Side-chain requirements of an antibody Fv modelled against a Deinococcus helix-turn-helix regulator

The starting design is an antibody Fv that rests mainly on the helices of its target, a helix-turn-helix transcriptional regulator from Deinococcus. All structures and binding changes described here are computed predictions, not experimental observations.

Target sequence: MSVKRRSSALSIQEVQYLERLGAHIRALRQAHELGLDELADRAGLHRTHLWKIEKGQLNAGAISYVRLASQLGVAPGELFPAFPLPPDQAQREPS

Starting design: VH: EVQLVESGGGLVQPGGSLRLSCAASGYTFTSHPMNWVRQAPGKGLEWMGWIDTFDGDPIYADSVKGRFTFSLDTSKSTAYLQMNSLRAEDTAVYYCARDNFDGILDYWGQGTLVTVSS VL: DIQMTQSPSSLSASVGDRVTITCKASQNIYKFLAWYQQKPGKAPKALIYSSSNLFSGVPYRFSGSGSGTDFTLTISSLQPEDFATYYCQQEYTASLTFGQGTKVEIK

Predicted structure:
Amino acid sequence: MSVKRRSSALSIQEVQYLERLGAHIRALRQAHELGLDELADRAGLHRTHLWKIEKGQLNAGAISYVRLASQLGVAPGELFPAFPLPPDQAQREPS
Amino acid sequence: EVQLVESGGGLVQPGGSLRLSCAASGYTFTSHPMNWVRQAPGKGLEWMGWIDTFDGDPIYADSVKGRFTFSLDTSKSTAYLQMNSLRAEDTAVYYCARDNFDGILDYWGQGTLVTVSS
Amino acid sequence: DIQMTQSPSSLSASVGDRVTITCKASQNIYKFLAWYQQKPGKAPKALIYSSSNLFSGVPYRFSGSGSGTDFTLTISSLQPEDFATYYCQQEYTASLTFGQGTKVEIK
């Protein structure tokens, strides 16, 4: 399955959602003090694909996120923010 | 040890073209995206985009879309920046920089100067 | 794009001074902010990643803090080799952005 084709079809809201999802995964990985290589290997991903996931540039298959959740010690639902993102979670003007 | 070496800079006339090279060594080239960053004389850093060295998928900054193209030769562990329709405001030192996966550009080349003038 | 605004644009300080540089993001970037040092004629050098983590080999007099939109780089006791320009950079999105830089000069 080509991950590039899925990214080209996304709306702005869906891109922002993937960015938030990726940021959450990255924060969990860093909190566990895991290197990108370690998590990618454990989840069966190439390291550049995991990097793209963390940046919201890759709409991965559901099983990839399930594997990431397992390696990060969370239930799969804990990875996923609400969709569409609530106004407080999508963008807030600073101070 | 990780090393990045840019080359191919020089003097070019407006409207001209130039190709820059970034030769990487000391790590697995396809395992880290490559970024291009430029700095006009006396100015700050400007991110130009990055290329996924695993599959060649690029992302461009708006300022360079349509005129500049990133490419790779993975057999030479080298990234390329093709610059077309050059303008005076493209005069800058051009850097390549590796992404370390923890949110930082951890290794930078020495830079190569591009001067666009009549 | 996410705008990164540094303050001040320049400052003068003496060896031994405590120096504080701030960086403000135009939207929440969580902790995904890096700091770089650049000396004239040289490439930037990475100092700090993820807001507060020192990159390997960086002296402990450098520290970073902040999350969300407001971030700070602190040099606790300025040394002669620390006179340089400092840049913040967000990596929350795939489209990176740098602050405009802060030049630290000898007084």

Numbering is sequential along each chain. VH Pro33, Trp50, Asp99 and Phe101 surround target Trp51, while VH Asp52, Asp55 and Asp57 form salt bridges with target Lys52. VL Tyr30, Phe32 and Tyr92 lie along the target helix bearing Arg20, Ala23 and Arg26, and VL Glu91 pairs with that Arg26. Each mutant is made from, and compared with, the best design so far, called the parent sequence.

1. VH F101G removes a CDR-H3 ring that lies against target Leu36, Arg47 and Trp51. The edit is predicted to be neutral and is not kept. Glycine loses the packing, but its backbone hydrogen-bonds to target Arg29, which may partly compensate.

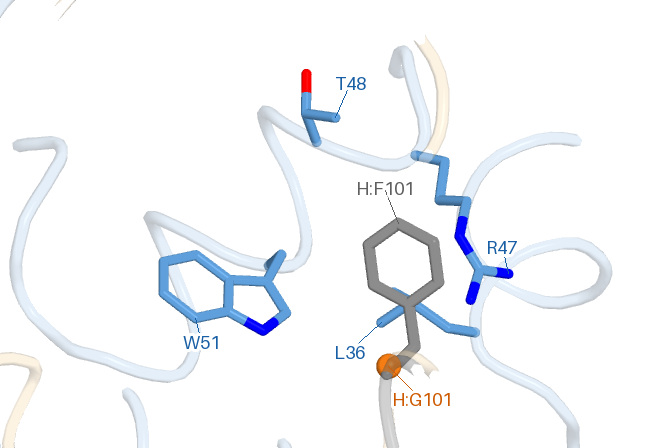
VH F101G, with the old side chain in gray, the new residue in orange, and target Leu36, Arg47, Thr48 and Trp51 in blue. Throughout, dashed lines are the polar contacts of just the one model drawn; some don't hold up in repeat predictions, and the text doesn't count them.

2. VL K31I replaces a CDR-L1 lysine that only grazes target Gln30. The mutant is level with the parent sequence by the score and is set aside. Isoleucine is equally peripheral, suggesting that the charge matters little here.

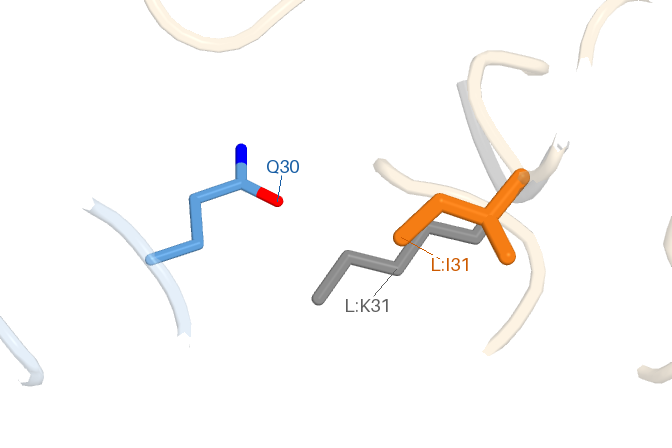
VL K31I beside target Gln30.

3. VH F101L puts leucine in place of the ring contacting target Leu36, Arg47 and Trp51. This edit is expected to help, and the mutant becomes the parent sequence. Leucine keeps those partners, while VH Pro33 gains contact with target Thr48 and VH Trp50 with target Gln57. A smaller hydrophobic group may let neighbouring loops settle while preserving packing that glycine cannot supply.

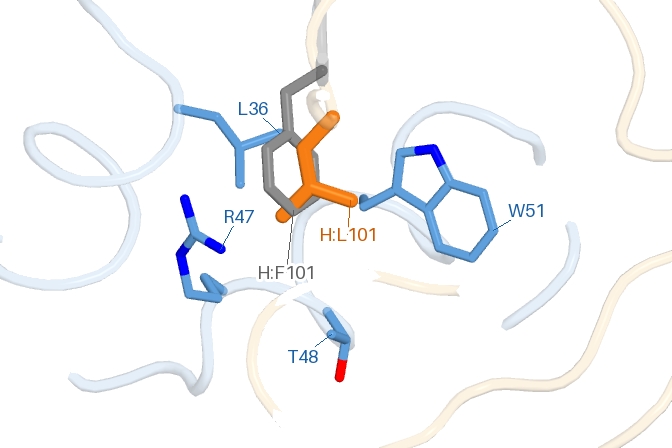
VH F101L among target Leu36, Arg47, Thr48 and Trp51.

4. VH T30Y and S31Y enlarge adjacent CDR-H1 residues. Thr30 skims target His46 and Thr48, while Ser31 touches target Arg47 and shares a backbone hydrogen bond with it. The pair is predicted to be neutral and is dropped. Tyr30 stays marginal and Tyr31 meets Arg47 without the hydrogen bond, so the rings apparently find little new surface.

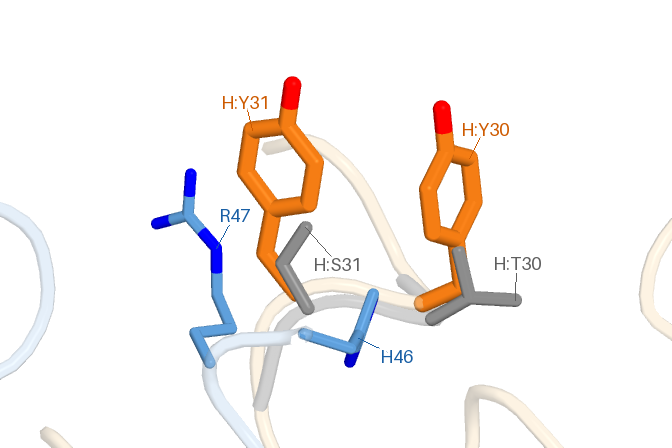
VH T30Y and S31Y near target His46 and Arg47.

5. VH D57Q and L101V alter an aspartate that touches target Lys4 and pairs with Lys52, and the leucine against target Leu36, Arg47 and Trp51. The mutant is inferior by the score, so the parent sequence stands. Valine retains the leucine's partners, but glutamine scarcely reaches Lys52, and VH Asp52 loses its hydrogen bond to target Thr48. The missing salt bridge is a plausible cause, although the shorter valine may contribute.

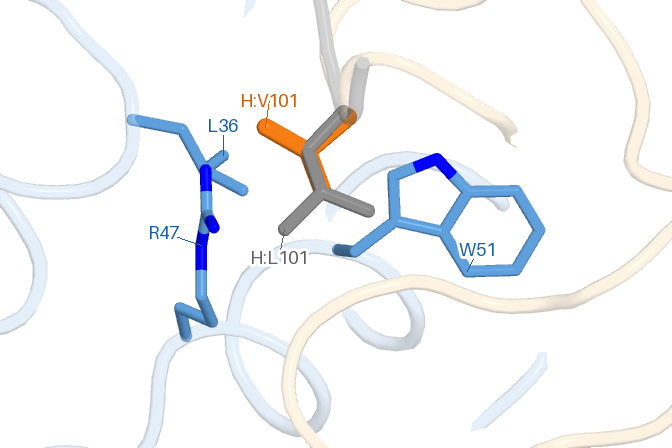
VH L101V with target Leu36, Arg47 and Trp51.

6. VH N100D adds charge at a CDR-H3 position with no persistent target contact. It is expected neither to help nor to hurt, and is not retained. Aspartate also finds no stable partner, which probably explains the indifference.

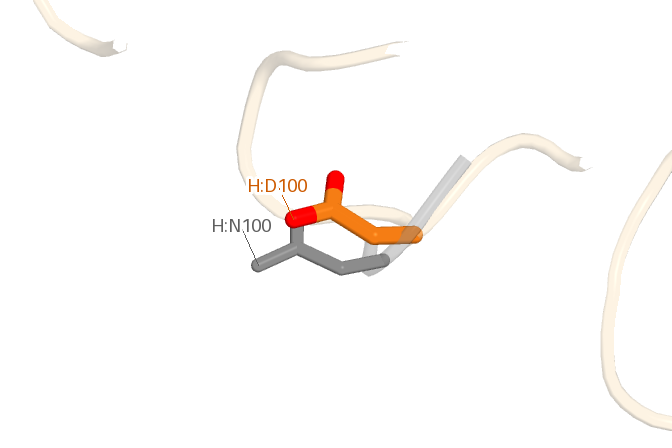
VH N100D, with no target residue near enough to draw.

7. VL Y92K replaces a CDR-L3 ring resting on target Glu19 and Ala23. Predicted binding is essentially unchanged, and tyrosine stays. Lysine instead forms a salt bridge with target Asp88, which also hydrogen-bonds to VL Asn28. These polar contacts may offset the lost helix packing.

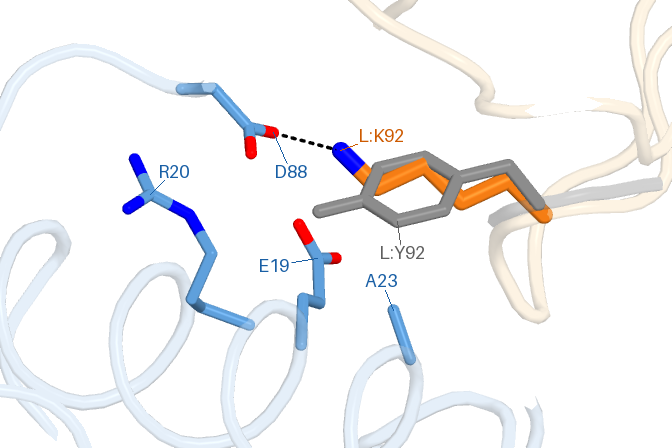
VL Y92K with target Glu19, Arg20, Ala23 and Asp88.

8. VH P33I and F54Y change a CDR-H1 proline against target Thr48 and Trp51, and a CDR-H2 ring against target His46 and His49. Together they are predicted to be beneficial, and both enter the parent sequence. Each new residue keeps its predecessor's partners, so the contacts do not explain the gain. Isoleucine may fill space better, or tyrosine may suit the polar histidines, but neither can be credited alone.

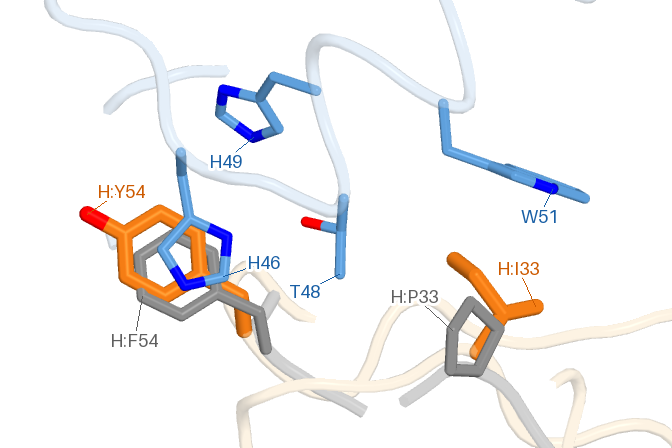
VH P33I and F54Y with target His46, Thr48, His49 and Trp51.

9. VH Y54K replaces the ring on target His46 and His49, while VL F32Y adds a hydroxyl to the ring on target Arg26. The mutant is far inferior by the score and is discarded. The pose shifts: VH Lys54 pairs with target Asp37 but lies near the like-charged Arg47, and VH Ile33 leaves target Thr48 and Trp51. Since VL Tyr32 still meets Arg26, the lysine seems the likelier cause, though it is not tested alone.

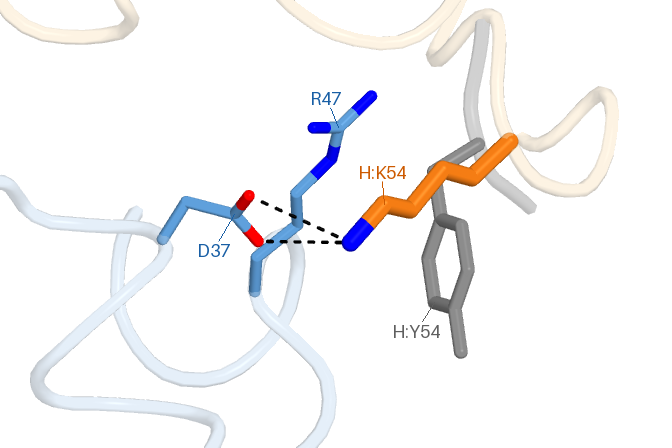
VH Y54K near target Asp37 and Arg47, with the parent binder overlaid on the mutant pose.

10. VH S31Q lengthens a residue that shares a backbone hydrogen bond with target Arg47. The prediction is neutral, leaving serine in place. Glutamine keeps the bond and adds packing on Arg47, apparently too little to matter.

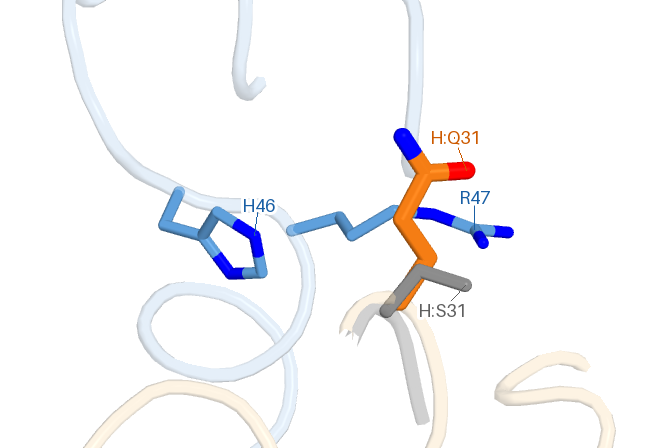
VH S31Q beside target His46 and Arg47.

11. VH I33D substitutes a carboxylate for the hydrocarbon against target Thr48 and Trp51. The edit is expected to hurt greatly and is rejected. The mutant cannot be placed reliably on the target, so its contacts are unknown. The cost of burying an unpaired charge beside tryptophan is a likely explanation.

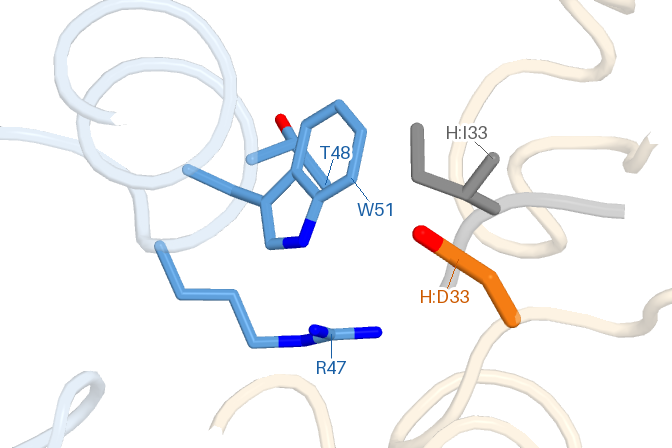
VH I33D with target Arg47, Thr48 and Trp51.

12. VL Y92F removes the hydroxyl from the ring on target Glu19 and Ala23. By the score the mutant is comparable to the parent sequence, which is retained. Phenylalanine covers the same residues, suggesting that the hydroxyl is dispensable.

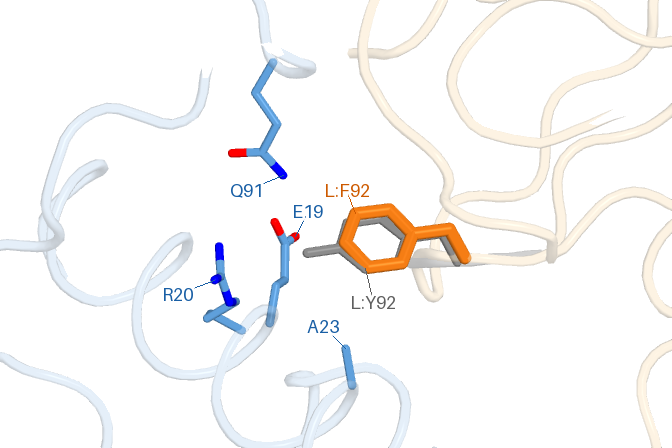
VL Y92F with target Glu19, Arg20, Ala23 and Gln91.

13. VH D99E extends an acid lying against target Trp51, and VL N28D charges a CDR-L1 residue that brushes target Asp88. The combination is predicted to be neutral, and neither edit is kept. VH Glu99 still meets Trp51, while VL Asp28 only skirts target Arg20 and Arg92, probably too loosely for useful charge pairing.

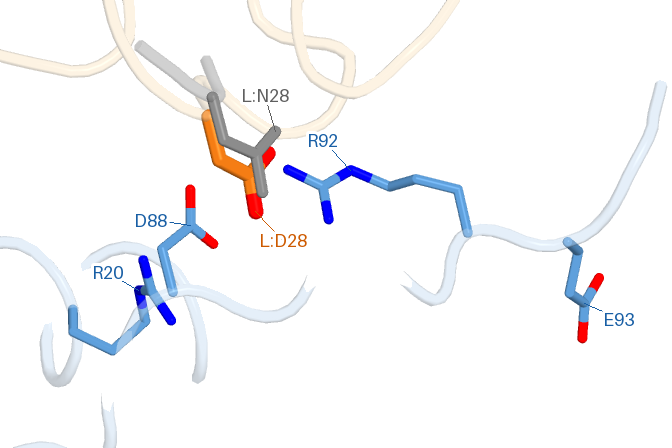
VL N28D with target Arg20, Asp88, Arg92 and Glu93.

14. VH L101F restores a ring where leucine now contacts target Arg47, Thr48 and Trp51, and VL F32Y modifies the ring on target Arg26. The pair is predicted to be deleterious and is not adopted. VH Phe101 adds contact with target Leu36 and VL Tyr32 stays on Arg26, but VH Ser31 loses its backbone hydrogen bond to Arg47. The result fits the preference for leucine in mutant 3, although a cost from F32Y cannot be excluded.

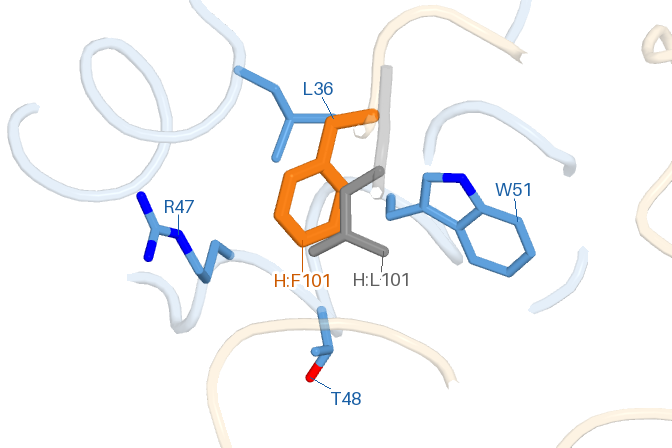
VH L101F among target Leu36, Arg47, Thr48 and Trp51.

15. VH Y54R and VL Y92K replace the rings on target His46 and His49 and on target Glu19 and Ala23, respectively. A strongly deleterious effect is predicted, and the parent sequence stands. In a shifted pose, VH Arg54 pairs with target Asp37 and Asp41 but approaches Arg47, VL Lys92 pairs with target Glu19, and VH Ile33 loses its packing. Because Y92K was neutral in an earlier parent and mutant 9 shifts similarly, a cation replacing the ring at VH 54 is the probable cause.

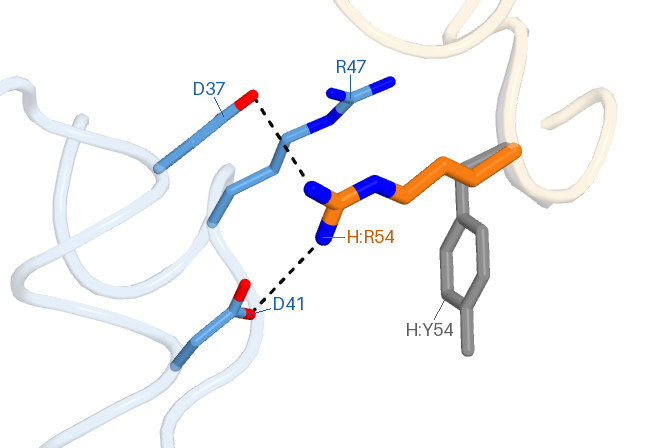
VH Y54R near target Asp37, Asp41 and Arg47, with the parent binder overlaid on the mutant pose.

The best design is mutant 8, carrying VH P33I, F54Y and F101L with VL unchanged. It is far superior to the starting design by the score, and its interface is confidently predicted.

Final design: VH: EVQLVESGGGLVQPGGSLRLSCAASGYTFTSHIMNWVRQAPGKGLEWMGWIDTYDGDPIYADSVKGRFTFSLDTSKSTAYLQMNSLRAEDTAVYYCARDNLDGILDYWGQGTLVTVSS VL: DIQMTQSPSSLSASVGDRVTITCKASQNIYKFLAWYQQKPGKAPKALIYSSSNLFSGVPYRFSGSGSGTDFTLTISSLQPEDFATYYCQQEYTASLTFGQGTKVEIK

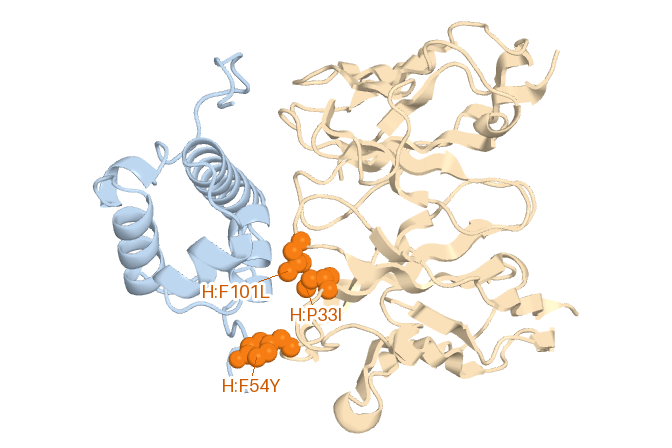
The final complex, with the target in pale blue, the binder in pale orange, and side chains differing from the start as orange spheres.

The predictions favor a hydrophobic centre around target Thr48 and Trp51, supplied by isoleucine at VH 33 and leucine at VH 101, with VH Trp50 alongside. Next to it they favor an uncharged aromatic ring at VH 54, facing target His46 and His49. Acids complete the modelled interface, with VH Asp52, Asp55 and Asp57 engaging target Lys52, and VL Glu91 engaging target Arg26 and Lys55, though only Asp57 is probed, and never alone. VL Tyr30, Phe32 and Tyr92 cover the target helix from Glu19 to Arg26.

The substitutions tried at VH 30, 31, 99 and 100 and VL 28, 31 and 92 can be tolerated but bring no predicted gain. The predictions argue most clearly against an acid at VH 33. On evidence from paired edits, they also disfavor a cation at VH 54 and counsel caution with VH D57Q, VH L101V and VL F32Y. New salt bridges are not expected to repay the loss of packing around target Trp51.